User: The target is dihydroneopterin triphosphate 2'-epimerase from Gammaproteobacteria: MHTAIINITNLRLRTFIGFNQEEREKKQDVVINIEIHYPADAECLFHDEVGHALNYKTITKAVIAKVEEGHFLLLEKLVADILTECHQHPDVSYAKVKVDKPHALRFADSVSLTLEWRKPM
The starting nanobody is: EVQLLESGGGEVQPGGSLRLSCAASGFTSGLYVSSWYRQAPGKQREWVSEIFLDGSTNYAESVKGRFTISRDNAKNTLYLQMSSLRAEDTAVYYCAKSKISASSDNEVHWGQGTLVTVKP

Predicted starting complex, target first:
């Protein structure tokens, strides 16, 4: 069994994020980066069979829905919720999620938070 | 000091039921995923079930439909309701809490285990 790594790079979405009055009333841009580790089996690697490949699309759709339909006071909660969506598929052994708020500070490119979780062996 | 204490194990006949409990203490404001593992004699420890921060759950195929993971956040207690037990379910059952972190730290806490014996 081989470990494969999928990266979802610069997924750009909008959501409510922050506890200030303005932030609760107006959606902000967020940029999401996700790294997922999962087992790649012989069917995928040697036989070009699609069975396990569909997990990435399902995960991405779930993340988009969670983020765009959500209201978040804390960046920690937003990142943790995305991380949870990544681990909904039991074959996922590890996920790392970074969310950037590119407009959060006037003089910085972004404020970001990263969380990761590895399933115990 | 972090502690996990399993209880509820014992002997049961095939087809019977047991409810395992895991009392957690000393956990502060960290974010943890709670899970059950088991280890049969002479075998590697295997994942059984997990419950995420949002309450969603996953199960190993071998227990799906027979086991239910749940929690009571007010009591800091994790549960495993086991039904339709089989001889193959005989094992020491462990609860675990694994930290969601901002670093590559793989912080995992394990209980001491509780023995479940399904007698033929």
């Amino acid at each position: 069994m081989h470990t494969a790594i999928i990266n979802i790079t610069n997924l750009r979405l909008r959501t409510f994020i922050g506890f200030n009055q303005e932030e609760r009333e107006k959606k902000q841009d967020v940029v999401i980066n996700i790294e997922i580790h999962y087992p790649a089996d012989a069917e995928c690697l040697f036989h070009d069979e699609v069975g396990h490949a569909l997990n990435y699309k399902t995960i991405t759709k779930a993340v988009i829905a969670k983020v765009e339909e959500g209201h978040f006071l804390l960046l920690e909660k937003l990142v943790a919720d995305i991380l949870t969506e990544c681990h909904q598929h039991p074959d996922v052994s590890y996920a790392k999620v970074k969310v950037d708020k590119p407009h959060a500070l006037r003089f910085a490119d972004s404020v970001s938070l990263t969380l990761e979780w590895r399933k115990p062996m | 000091e972090v502690q996990l204490l399993e209880s509820g194990g014992g002997e049961v006949q095939p087809g019977g039921s047991l409810r395992l409990s895991c009392a957690a203490s000393g956990f502060t404001s960290g974010l943890y995923v709670s899970s059950w593992y088991r280890q049969a004699p002479g075998k590697q420890r295997e994942w059984v079930s997990e419950i995420f921060l949002d309450g969603s759950t996953n199960y190993a195929e071998s227990v799906k439909g027979r086991f239910t993971i749940s929690r009571d956040n007010a009591k800091n207690t994790l549960y495993l309701q086991m039904s339709s037990l089989r001889a193959e379910d005989t094992a020491v059952y462990y609860c675990a809490k694994s930290k969601i972190s901002a670093s590559s730290d793989n912080e995992v806490h394990w209980g001491q285990g509780t023995l479940v014996t399904v007698k033929p």
How does it sit on the target?

Expert: The structures and binding effects here all come from computation, not experiment. Numbering runs sequentially along each chain, without an antibody scheme.

The nanobody covers a helix, a strand and the target's tail. Binder V33, F52, S98 and I100 gather around target W117. CDR2 lies against the helix at target T84, H87 and Q88, while S101 in CDR3 pairs backbones with target E116. Binder Y37, V108 and W110 surround target P120, and binder E50 forms a salt bridge with target K119.

User: If we swap in L53->F, does the binder hold on any differently?

Expert: Yes, it is predicted to hold better, making this the best design so far. In CDR2, leucine only grazes target A80, whereas phenylalanine rests against it. Contacts shift elsewhere too, including a new hydrogen bond from binder N106 to the target R118 backbone, so the ring's packing may not be the cause.

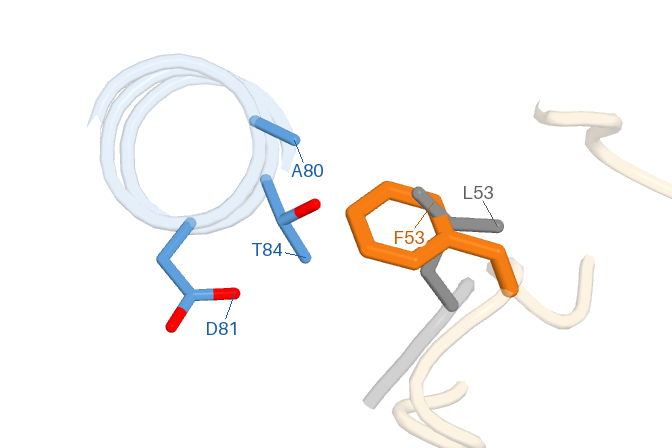
L53->F near target A80, D81 and T84, with the old side chain gray, the new one orange and target residues blue. Only one of the repeated predictions is pictured each time, with dashes for its possible hydrogen bonds; the description keeps to bonds found in a majority of the models.

User: Does F52->S leave binding better or worse?

Expert: Far worse, by prediction. This CDR2 ring lies against target T84, H87 and W117. Serine hydrogen-bonds to the first two but loses W117, and binder E50 loses its salt bridge. Small polar contacts apparently cannot replace a broad aromatic surface.

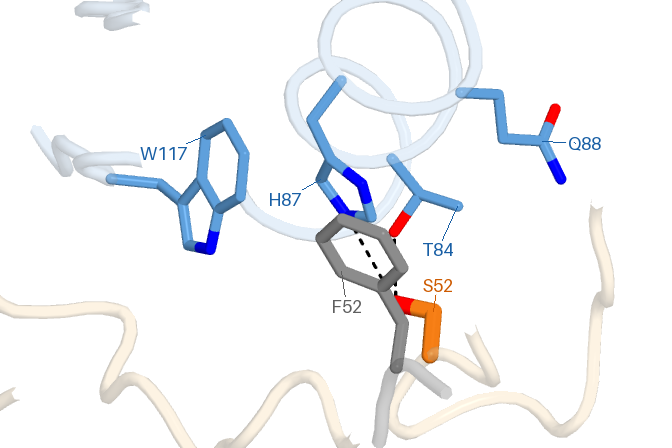
F52->S near target T84, H87, Q88 and W117.

User: Does N106->V do anything to binding?

Expert: Yes, it weakens predicted binding. The CDR3 asparagine touches target R118 and hydrogen-bonds to its backbone. Valine has no polar side-chain group and keeps no lasting contact, which probably explains the cost.

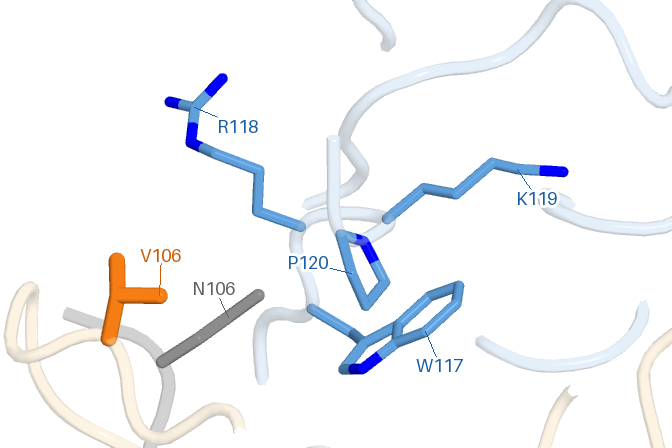
N106->V near target W117, R118, K119 and P120.

User: How would you describe the impact of N106->D?

Expert: Negative, the model suggests. Aspartate also loses hold of target R118, despite their opposite charges. It resembles asparagine in shape but cannot donate a side-chain hydrogen bond, so the amide may be what matters.

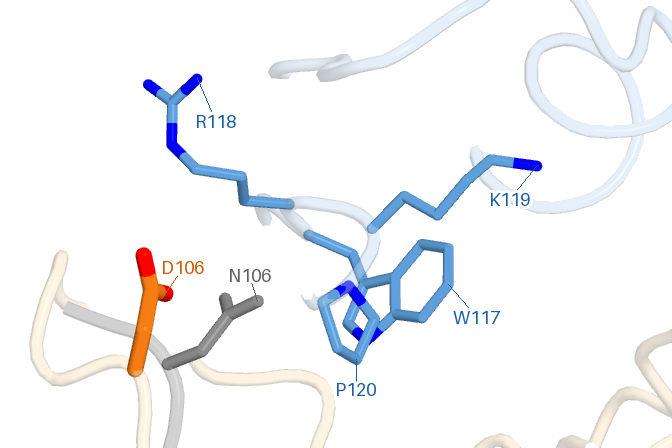
N106->D near target W117, R118, K119 and P120.

User: Is D54->N a help, a hindrance or neither?

Expert: A predicted help, and it joins F53 in the best design so far. The CDR2 aspartate sits close to target D81, another negative charge. Neutral asparagine hydrogen-bonds to it, plausibly turning repulsion into attraction, although binder S56 loses its bond to target Q88.

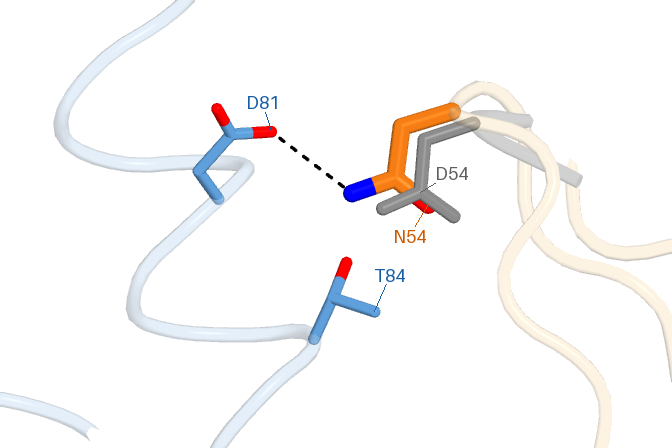
D54->N near target D81 and T84.

User: With S103->K + V108->I, does the binder hold on any differently?

Expert: Yes, it is expected to hold less well. In CDR3, position 103 still only brushes target E116, and 108 still rests on target P120. These contacts neither explain the loss nor single out either replacement.

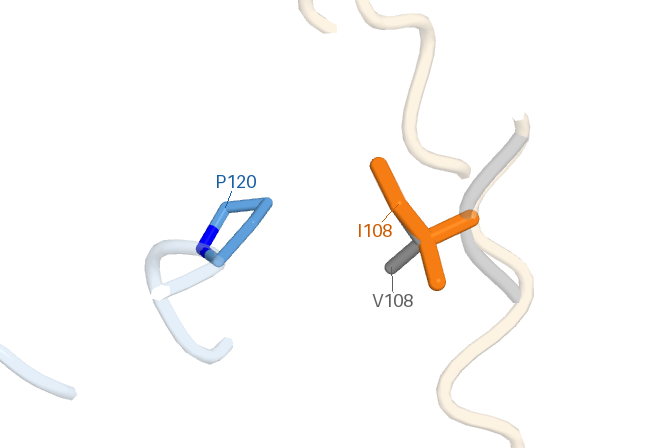
V108->I near target P120.

User: Tell me whether S98->T binds better or worse than the best design so far.

Expert: Worse, as modelled. Threonine keeps this CDR3 position against target W117 but loses serine's hydrogen bond to it. The extra methyl group may turn the hydroxyl away from its partner.

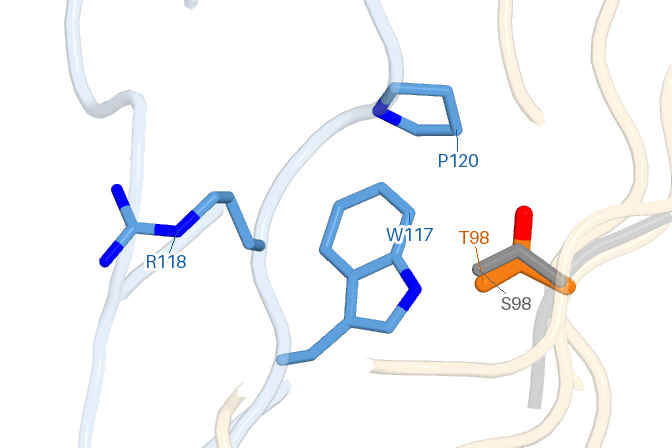
S98->T near target W117, R118 and P120.

User: Does F52->Q + S101->H affect binding at all?

Expert: Yes, predicted binding weakens greatly. Beforehand, binder F52 meets target T84, H87 and W117, and binder S101 pairs with the target E116 backbone. The variant cannot be placed reliably, so its contacts are unknown. Losing the ring is a plausible cause, given the serine result, but histidine may contribute.

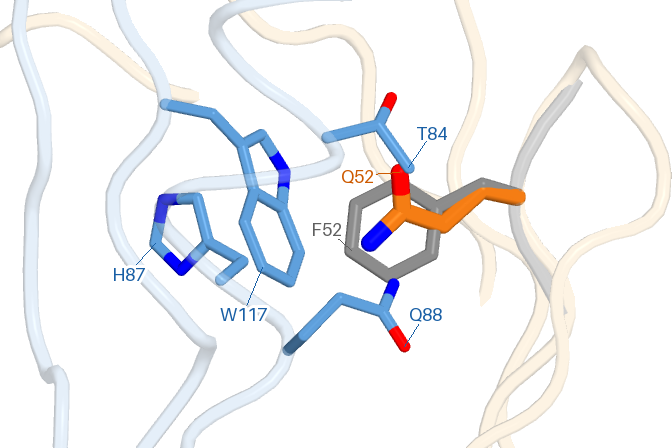
F52->Q laid onto the earlier design's pose, near target T84, H87, Q88 and W117.

User: What is the impact of L31->D + F52->W?

Expert: Strongly negative in the prediction, with no trustworthy arrangement of the complex. L31 in CDR1 lightly touches target A80 and L115, nonpolar neighbors that may disfavor a charge. Tryptophan may also be too large for the space binder F52 fills beside target W117. The two effects cannot be separated.

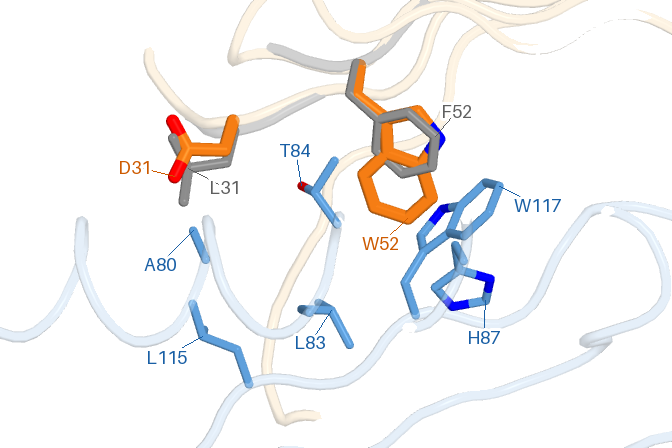
L31->D + F52->W laid onto the earlier design's pose, near target A80, L83, T84, H87, L115 and W117.

User: What is your verdict on N54->D + S103->E?

Expert: A hindrance to computed binding. Binder position 54 gives up its hydrogen bond and again sets a negative charge beside target D81, consistent with the earlier comparison. Binder E103, like serine, hardly reaches target E116, and its share of the loss is unknown.

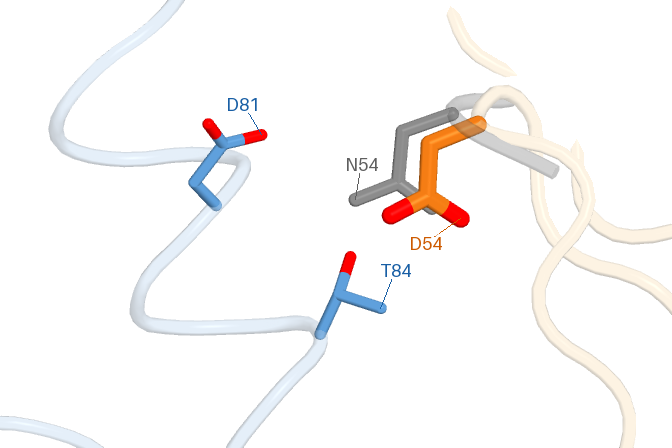
N54->D near target D81 and T84.

User: If we swap in I100->V + V108->A, does the hold change?

Expert: Yes, the predicted hold loosens. Both CDR3 positions keep their partners: target L83, L115 and W117 for 100, and target P120 for 108. Smaller side chains probably cover these nonpolar surfaces less fully, though either could be responsible. New hydrogen bonds from the binder backbone to target E116 do not appear to compensate.

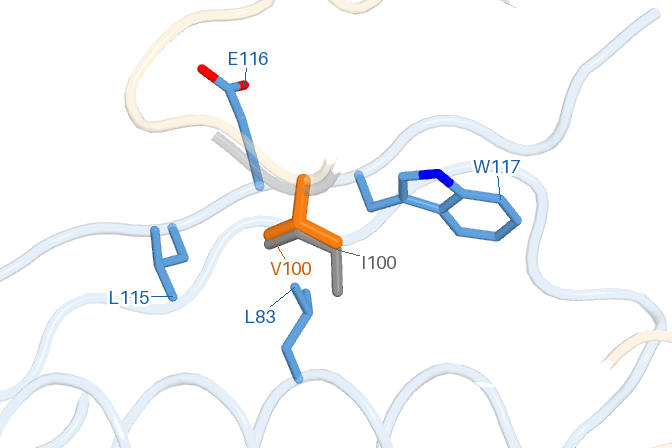
I100->V near target L83, L115, E116 and W117.

User: Does F53->V leave binding better or worse?

Expert: Worse, by prediction. In the best design so far, the ring leans on target K77 and A80. Valine makes no stable contact, and binder W110 loses target M121. Lost packing need not be the whole explanation, since a branched residue could also alter the loop's shape.

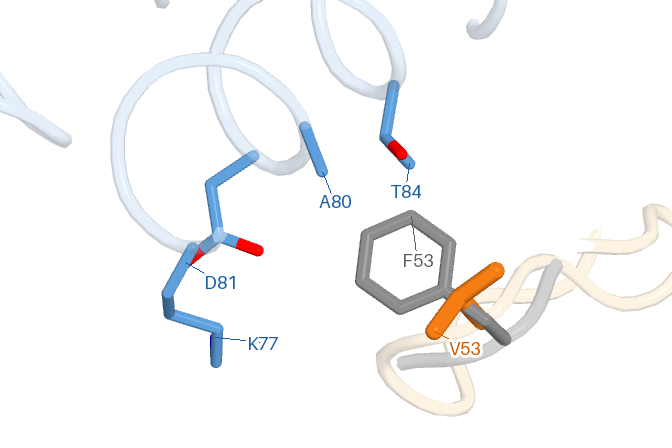
F53->V near target K77, A80, D81 and T84.

User: Does V108->P do anything to binding?

Expert: Not really; it is modelled as neutral, and valine stays. Both side chains rest on target P120, so proline's compact nonpolar ring seems an adequate substitute.

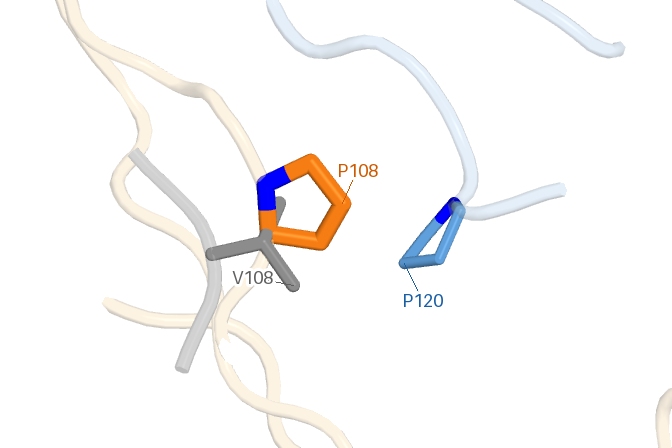
V108->P near target P120.

User: How would you describe the impact of V33->I + T57->V?

Expert: Negative, according to the model. Position 33 in CDR1 still meets target W117, while 57 in CDR2 still only skims target Q88. Binder F52 loses contact with target W117 as binder N106 gains it. Isoleucine might crowd that cluster, but neither replacement is tested alone.

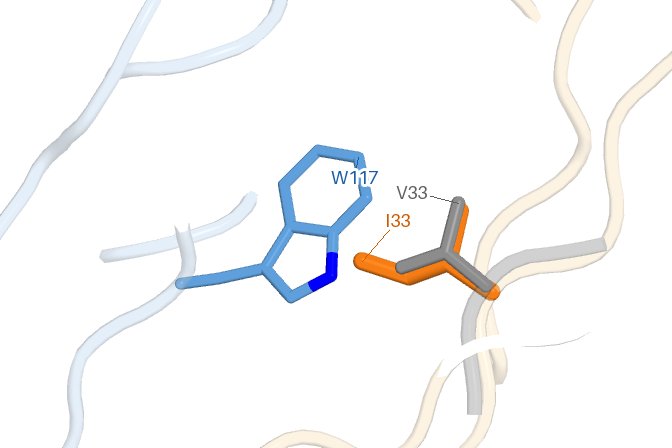
V33->I near target W117.

User: Is N54->K a help, a hindrance or neither?

Expert: A predicted hindrance. Lysine trades the hydrogen bond to target D81 for a salt bridge and lies against target T84, but it also approaches positive target K66. That repulsion may outweigh the gains, suggesting that a neutral residue best suits this mix of charges.

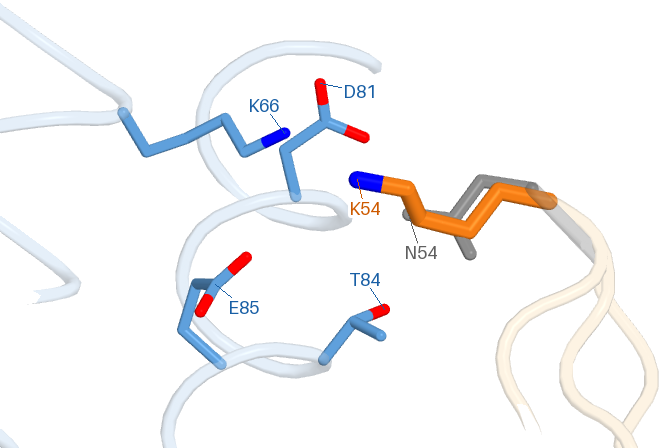
N54->K near target K66, D81, T84 and E85.

User: With I100->R + V108->Y, does the binder hold on any differently?

Expert: Yes, it is expected to hold far less well, and no dependable binding position emerges. Arginine would bring charge to the nonpolar patch of target L83, L115 and W117 that isoleucine covers. Tyrosine would add bulk where valine meets target P120. Either could disrupt the fit.

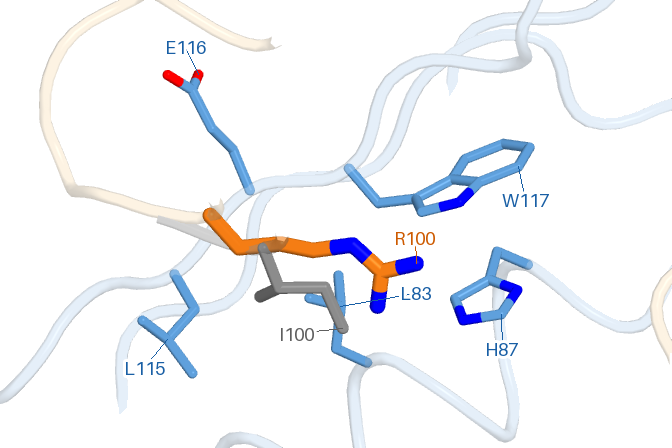
I100->R laid onto the earlier design's pose, near target L83, H87, L115, E116 and W117.

User: Tell me whether F53->P + S104->P leaves binding better or worse.

Expert: Better, as computed, and both prolines enter the best design so far. The contacts do not explain it: binder P53 gives up the ring's packing against target K77 and A80, while P104 in CDR3, like serine, scarcely meets target E116. Proline restricts the backbone, so a loop may be held in a more suitable shape.

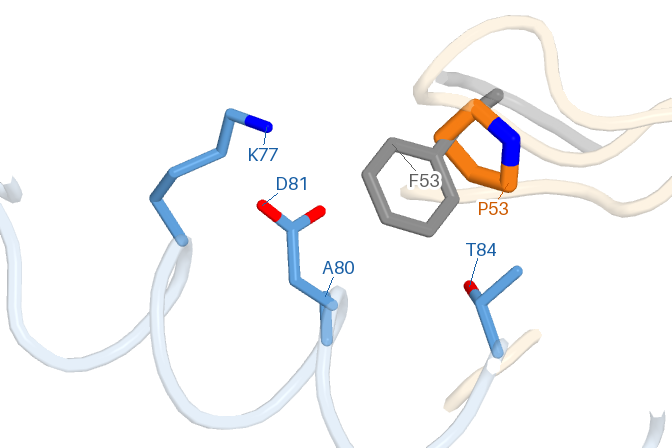
F53->P near target K77, A80, D81 and T84.

User: Does P104->S affect binding at all?

Expert: Not really; predicted binding is about equal, so P104 stays. Serine turns a glancing contact into a backbone hydrogen bond with target E116, without evident benefit. Because the earlier gain survives this reversal, binder P53 probably accounts for it.

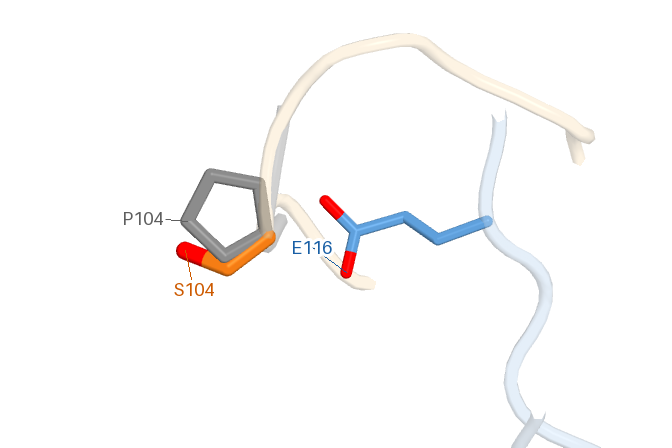
P104->S near target E116.

User: Which design is best overall?

Expert: The one carrying L53->P + D54->N + S104->P, which has a confidently modelled interface and is predicted to bind far better than the start: EVQLLESGGGEVQPGGSLRLSCAASGFTSGLYVSSWYRQAPGKQREWVSEIFPNGSTNYAESVKGRFTISRDNAKNTLYLQMSSLRAEDTAVYYCAKSKISASPDNEVHWGQGTLVTVKP

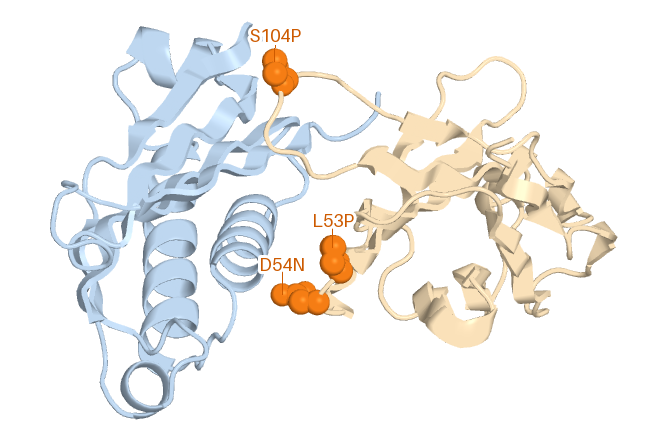
The whole final complex, with the target pale blue, the binder pale orange and side chains that differ from the start as orange spheres.

User: What does this target want from a binder?

Expert: The predictions favor a closely fitted cluster around target W117: phenylalanine at binder 52, a small hydrogen-bonding serine at 98 and, judging from paired replacements, valine at 33 and isoleucine at 100. At target P120, they favor compact valine or proline at binder 108, alongside Y37 and W110. The binder's E50 salt bridge and S101 backbone pairing also persist.

Neutral amides are preferred at binder 54 and 106, facing target D81 and R118. Proline is favored at binder 53, perhaps for loop shape, while 104 accepts proline or serine.

The predictions argue against replacing binder F52 or N106, adding a methyl at 98, or putting either charge at 54. Less certainly, because those replacements come in pairs, they also discourage charge at 31, 100 or 103 and extra bulk at 33 or 108.